# Sequential optimisation of a nanobody against a YcfA family protein

The target was a YcfA family protein from Bacteria candidate phyla, and the binder was a nanobody of 121 residues.

Target sequence: MKLPPSAKNITARRLISALKRDGFHLTTGRRGVLLFRHPDGRKVEVHFHHSGQTFPPKTLKAMIEDAAWTIEDLKRLKLIP

Starting nanobody: QVQLQESGGGLVQAGGSLRLSCAASGRTDSLIVMGWFRQAPGTEREFVAAILLSRGKTYYADSVKGRFTISIDKAKNTVYLQMNSLKPEDTAVYYCAASTRGISEEQYDYWGQGTQVTVSS

Modelled complex:
Amino acid sequence: MKLPPSAKNITARRLISALKRDGFHLTTGRRGVLLFRHPDGRKVEVHFHHSGQTFPPKTLKAMIEDAAWTIEDLKRLKLIP
Amino acid sequence: QVQLQESGGGLVQAGGSLRLSCAASGRTDSLIVMGWFRQAPGTEREFVAAILLSRGKTYYADSVKGRFTISIDKAKNTVYLQMNSLKPEDTAVYYCAASTRGISEEQYDYWGQGTQVTVSS
């Protein structure tokens, strides 16, 4: 999937909030590493140093793919306009 | 727009196996996910397994992981659920479902009629 330019502005805070809204729950967390799981078996690891940081493009794409989010999902979750 | 037809349900003894099939027809080119849900009497419908049609990545509920395998025959637009090591608690009506929007349960807009699976002890 090719991410739109607006995706570069997704912060750790916004990503974590979106995962929770999409039904993921935190199963473990330590020192800037959170593992989110969904009842349907999806898993997303979020690695961050602070909640306001953004992510390198490859890292962001990997998390979006692990969440199985489409562009429509990113819009629905208010991660992109 | 999309029709889903399940088959393969039946009665089986605990420890046995069944293979469910779900044939999709109609406007299938926009489907991105197909999956299986199940519902036993008096319970909420629960997710079982799903497959992303573009790359074949699979997802399983913890309760079936290691015992069930979802697969697809893209030429036939047919998804399969191979169910091994069946337990009485797997008894339910199994529904095929499909989505054009994503993998979240509320995004599955197309549903089959269901096929009964009964596992006797």

Every structure and every effect on binding described here was computed, not measured. Residues are numbered sequentially along each chain.

## 1. Serine 104 to histidine with aspartate 109 to asparagine

Both changes lay in CDR3. In the starting design, the binder's Ser104 hydrogen-bonded to the target's Asp22, a helix residue, while the binder's Asp109 had no lasting contact with the target. The double variant underperformed the start in silico, so the starting design remained the incumbent. Neither new side chain was placed reliably enough for its contacts to be read. Exchanging a small hydroxyl residue for a bulky ring may have disturbed the Asp22 contact, but the two changes were made together and their effects cannot be separated.

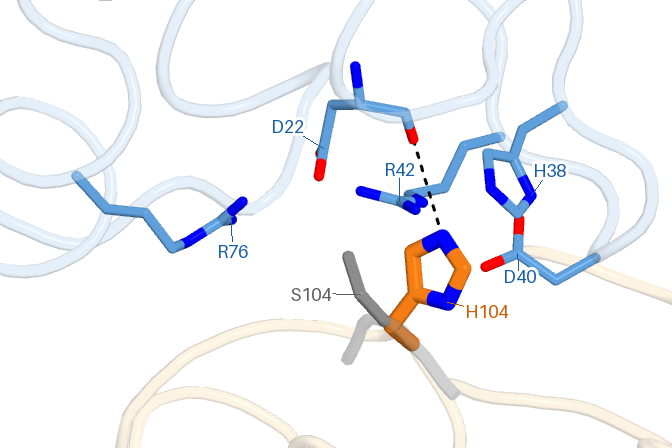
Close-up of serine 104 to histidine, with the old side chain in gray, the new one in orange and the target's Asp22, His38, Asp40, Arg42 and Arg76 in blue. Only one of the repeated predictions is pictured each time, with dashes for its possible hydrogen bonds; some don't hold up in repeat predictions, and the text doesn't count them.

## 2. Isoleucine 103 to glutamine

The binder's Ile103, also in CDR3, packed against the target's Arg42, which sits on a strand. Glutamine is of similar size but polar. Predicted affinity fell, and the incumbent was kept. The model did not settle on a dependable position for Gln103, so no replacement contact can be described. The likely cost was the loss of a greasy surface resting against Arg42.

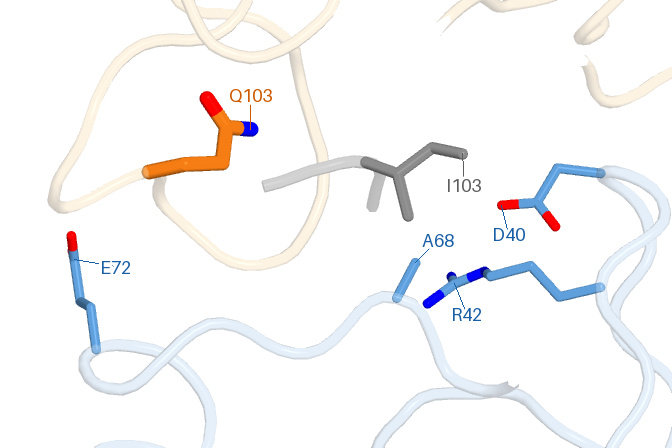
Close-up of isoleucine 103 to glutamine, laid onto the earlier design's pose, with the target's Asp40, Arg42, Ala68 and Glu72.

## 3. Isoleucine 103 to lysine

The same CDR3 position was changed again, this time from the isoleucine that packed on the target's Arg42 to a long, positively charged side chain. This variant also underperformed the incumbent in silico and was set aside. Lys103 could not be placed with confidence. Besides giving up the hydrophobic packing, lysine would have brought a positive charge towards the positively charged Arg42, which probably did not help.

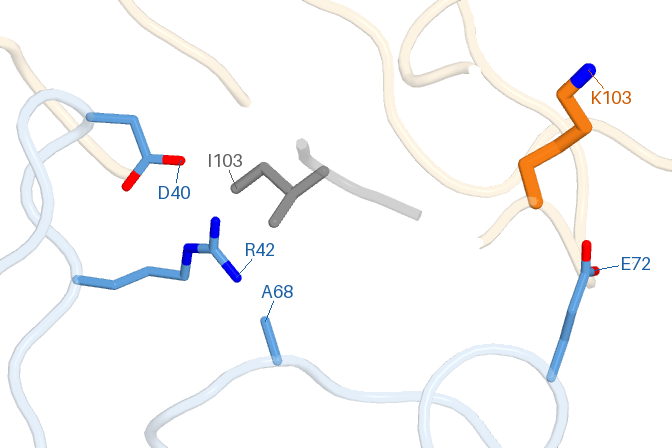
Close-up of isoleucine 103 to lysine, laid onto the earlier design's pose, with the target's Asp40, Arg42, Ala68 and Glu72.

## 4. Tyrosine 59 to tryptophan

The binder's Tyr59, in CDR2, packed on the target's Arg42, the residue that Ile103 touched from CDR3. Tryptophan kept an aromatic group there but enlarged it. Predicted affinity fell, leaving the incumbent unchanged. The new side chain had no trustworthy placement. Since aromatic character was retained, the extra bulk is the more likely problem.

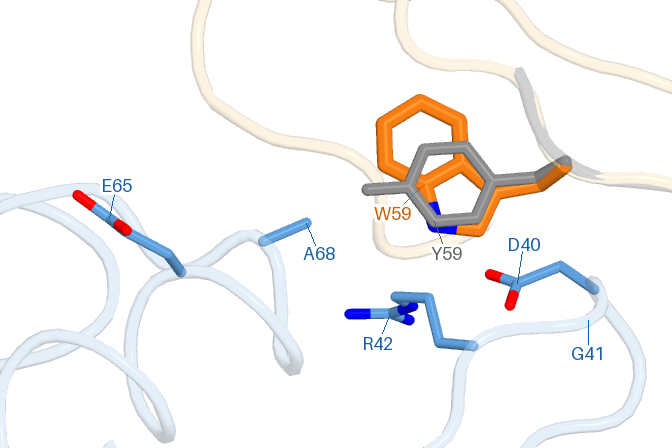
Close-up of tyrosine 59 to tryptophan, laid onto the earlier design's pose, with the target's Asp40, Gly41, Arg42, Glu65 and Ala68.

## 5. Tyrosine 59 to aspartate

Here the aromatic ring that packed on the target's Arg42 was replaced by a short, negatively charged side chain, which on charge alone might have suited an arginine. The variant nevertheless underperformed in silico, and the incumbent stood. No reliable contact was modelled for Asp59. An attractive charge apparently did not make up for the lost aromatic surface.

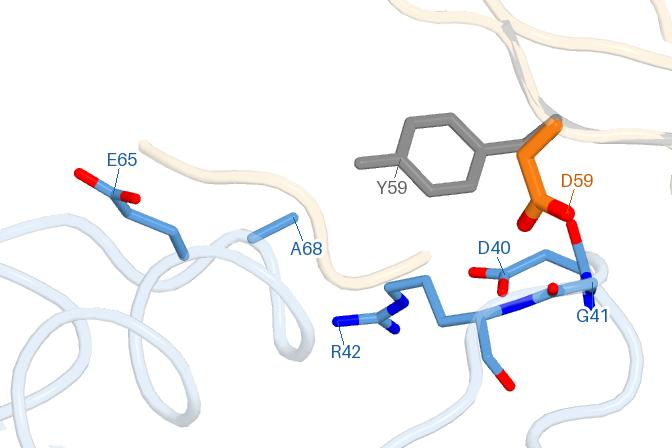
Close-up of tyrosine 59 to aspartate, laid onto the earlier design's pose, with the target's Asp40, Gly41, Arg42, Glu65 and Ala68.

## 6. Tyrosine 59 to phenylalanine

This change kept the ring of Tyr59, which packed on the target's Arg42, and removed only its hydroxyl group. Predicted affinity rose, and the variant became the new incumbent. Phe59 still packed on Arg42 and now also rested on the target's Ala68, a loop residue. A less polar ring probably suits this partly hydrophobic spot better.

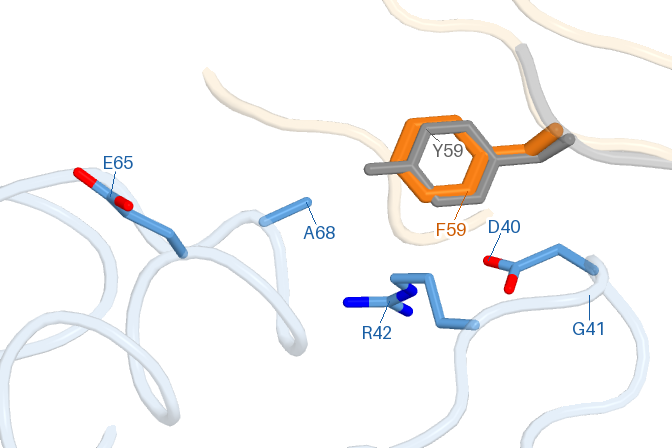
Close-up of tyrosine 59 to phenylalanine, with the target's Asp40, Gly41, Arg42, Glu65 and Ala68.

## 7. Arginine 101 to serine

In the incumbent, the binder's Arg101, in CDR3, made only light contact with the target's Thr70, Glu72 and Asp73. Serine is much shorter and carries no charge. Predicted affinity fell sharply, and the change was not carried forward. Ser101 was not confidently positioned. One plausible reason is the loss of a positive charge close to two acidic target residues, even though the modelled contacts had been slight.

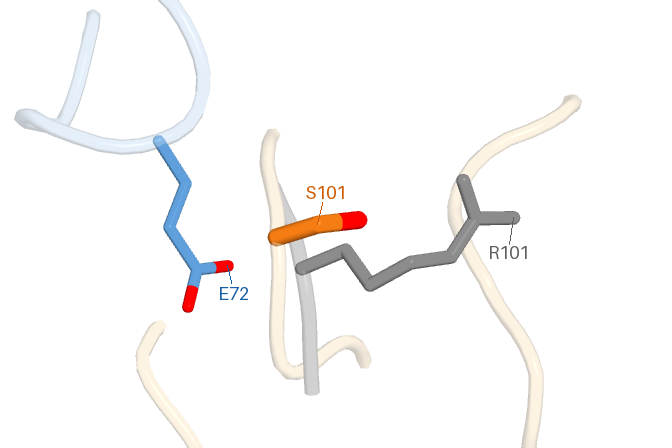
Close-up of arginine 101 to serine, with the target's Glu72.

## 8. Arginine 55 to tyrosine

The binder's Arg55, in CDR2, grazed the target's Glu65, on a helix. Tyrosine replaced its flexible, charged chain with a rigid aromatic ring. The variant underperformed the incumbent by a wide margin in silico and was dropped. The model gave no firm position for Tyr55, so its contacts offer no explanation; a ring that fits poorly at this site is one possibility.

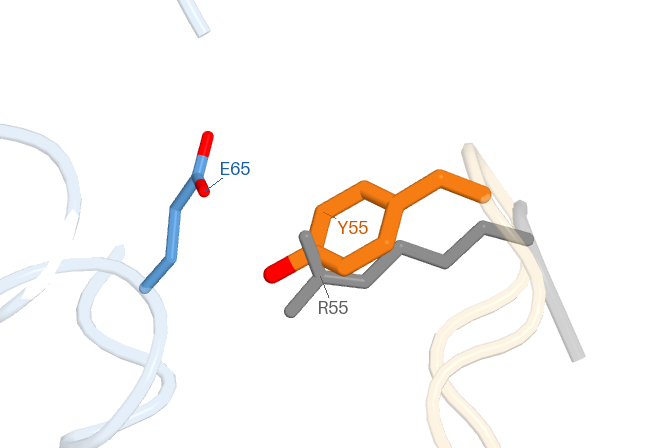
Close-up of arginine 55 to tyrosine, with the target's Glu65.

## 9. Glutamine 107 to aspartate

The binder's Gln107, in CDR3, hydrogen-bonded to the target's Asp73, on a helix. Aspartate is shorter and negatively charged. Predicted affinity dropped steeply, and the incumbent was retained. Asp107 had no dependable placement, but putting one acid opposite another would be expected to cause repulsion in place of the hydrogen bond.

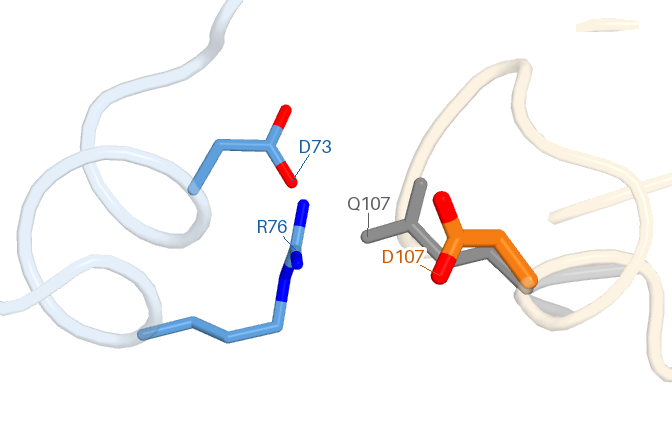
Close-up of glutamine 107 to aspartate, laid onto the earlier design's pose, with the target's Asp73 and Arg76.

## 10. Isoleucine 32 to phenylalanine with arginine 101 to serine

The binder's Ile32, in CDR1, brushed the target's Thr70, while Arg101 lightly touched Thr70, Glu72 and Asp73. The serine change at position 101 was thus tried again, now with a larger hydrophobic residue at position 32. The pair outperformed the incumbent in silico and replaced it. Phe32 packed on Thr70, and the backbone of Ser101 hydrogen-bonded to the same target residue. Elsewhere, the binder's Glu106 no longer sat close to the like-charged Asp22 of the target. Because serine 101 alone had fared far worse, its success here appears to depend on Phe32, perhaps through the added aromatic packing. Phenylalanine 32 was not tested alone.

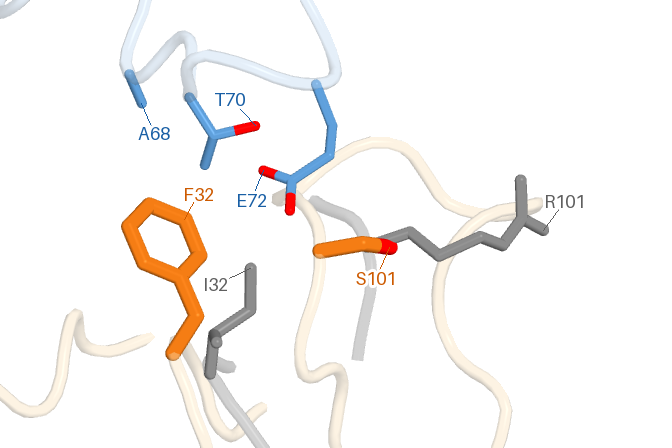
Close-up of isoleucine 32 to phenylalanine and arginine 101 to serine, with the target's Ala68, Thr70 and Glu72.

## 11. Phenylalanine 59 to tyrosine with serine 104 to tyrosine

One change restored the original tyrosine in CDR2, where Phe59 packed on the target's Arg42. The other put a large ring in CDR3 in place of Ser104, which hydrogen-bonded to the target's Asp22. Predicted affinity fell sharply, and neither change was kept. Both new side chains lacked a reliable position. The result is compatible with a preference for phenylalanine at 59 and a small residue at 104, but the pairing does not show how much each change contributed.

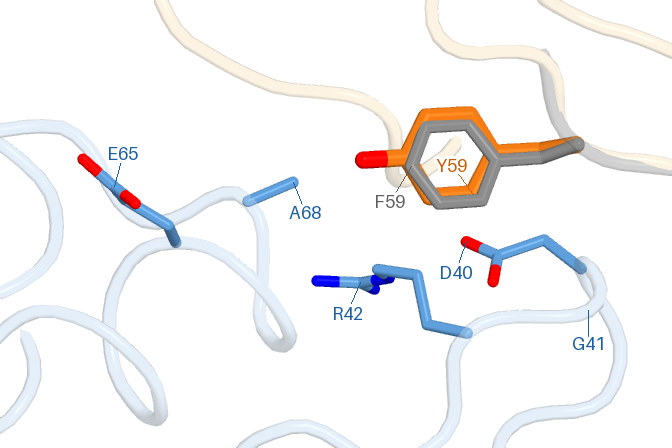
Close-up of phenylalanine 59 to tyrosine, laid onto the earlier design's pose, with the target's Asp40, Gly41, Arg42, Glu65 and Ala68.

## 12. Glutamate 105 to alanine

The binder's Glu105, in CDR3, had no lasting contact with the target. Alanine removed its negative charge and most of its side chain. The variant outperformed the incumbent in silico and took its place. Ala105 made no lasting contact either, so the modelled interface does not explain the gain. Having less negative charge on a binder that faces several target acids may have helped, but this is only a tentative reading.

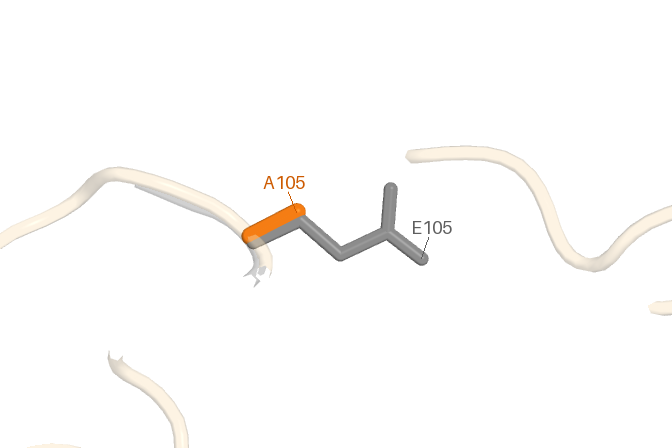
Close-up of glutamate 105 to alanine, where no target residue lies close enough to be drawn.

## 13. Glutamine 107 to serine

Gln107 still hydrogen-bonded to the target's Asp73. Serine is also polar and uncharged, but considerably shorter. Predicted affinity fell by a large margin, and glutamine stayed in the incumbent. Ser107 held no lasting contact with the target, which suggests that polarity without reach was not enough here.

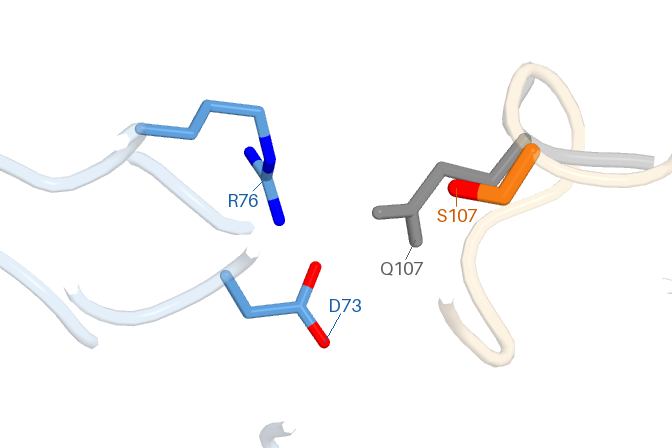
Close-up of glutamine 107 to serine, with the target's Asp73 and Arg76.

## 14. Arginine 55 to serine

In this incumbent, the side chain of Arg55 hydrogen-bonded to the backbone of the target's Glu65. Serine shortened it and removed the charge. Predicted affinity was essentially unchanged, so the incumbent kept its arginine. Ser55 made no steady contact with the target, implying that the hydrogen bond had contributed little to the prediction.

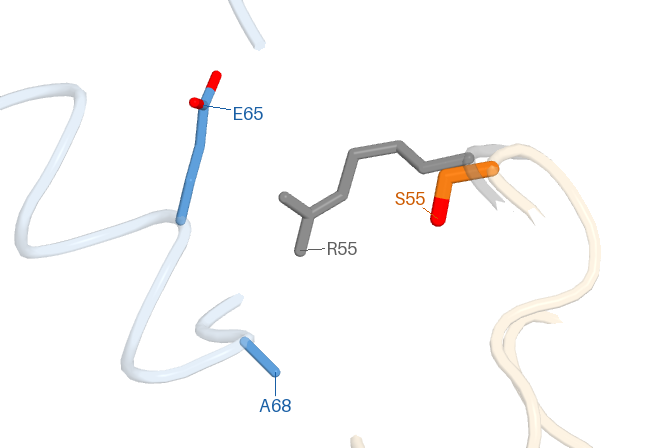
Close-up of arginine 55 to serine, with the target's Glu65 and Ala68.

## 15. Threonine 100 to serine

The binder's Thr100, in CDR3, had no steady contact with the target, and the change removed just one methyl group. The variant performed on a par with the incumbent in silico and was not adopted. Ser100 gained no lasting contact, in keeping with so small a change away from the target.

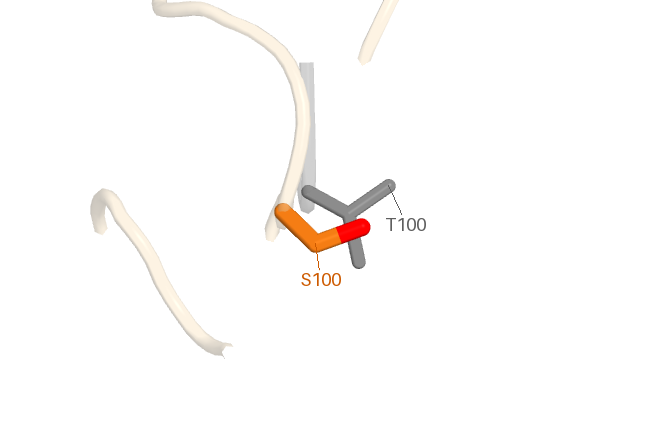
Close-up of threonine 100 to serine, where no target residue lies close enough to be drawn.

## 16. Glutamine 107 to arginine

This change replaced the neutral partner of the target's Asp73 with a long, positively charged one. The variant underperformed the incumbent by a wide margin in silico and was rejected. Arg107 did form a salt bridge with Asp73, but it also lay close to the target's Arg76. Repulsion between the two arginines may have outweighed the new attraction.

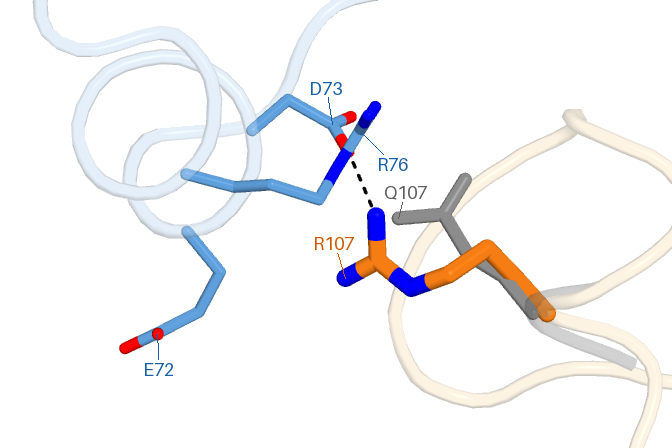
Close-up of glutamine 107 to arginine, with the target's Glu72, Asp73 and Arg76.

## The final design

The overall best was the incumbent established by the glutamate 105 to alanine change. It carried Phe32, Phe59, Ser101 and Ala105, and its predicted affinity was far above that of the starting design. Its modelled interface was held with moderate confidence.

Final nanobody: QVQLQESGGGLVQAGGSLRLSCAASGRTDSLFVMGWFRQAPGTEREFVAAILLSRGKTFYADSVKGRFTISIDKAKNTVYLQMNSLKPEDTAVYYCAASTSGISAEQYDYWGQGTQVTVSS

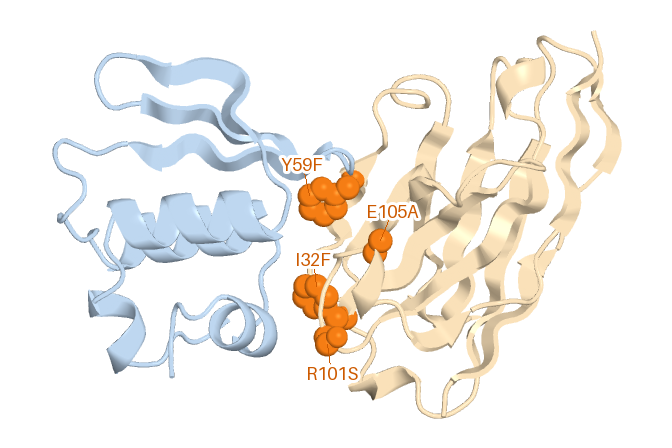
The whole final complex, with the target in pale blue, the binder in pale orange and the side chains that differ from the start as orange spheres.

## What this target wants from a binder

The predictions favored hydrophobic side chains around the target's Arg42: a phenylalanine at binder position 59, neither enlarged to tryptophan nor replaced by an acid, and an isoleucine at 103 rather than a polar or charged residue. Near the target's Thr70, they favored phenylalanine 32 together with serine 101; serine 101 without that phenylalanine was strongly disfavored.

Facing the target's Asp73, position 107 called for a side chain that was both long and neutral. Glutamine met that need, whereas aspartate, serine and arginine all fell far short. At position 104, the small serine bonded to the target's Asp22 was the safer choice, although both bulkier replacements were tested alongside other changes. Position 55 tolerated serine but not tyrosine, so bulk there is best avoided. The gain from alanine 105 hints that surplus negative charge is unhelpful, without proving it.

The final model also placed the binder's Lys57 in a salt bridge with the target's Asp66, and its Phe47 against the target's Asp40. Neither position was varied, so their importance remains open.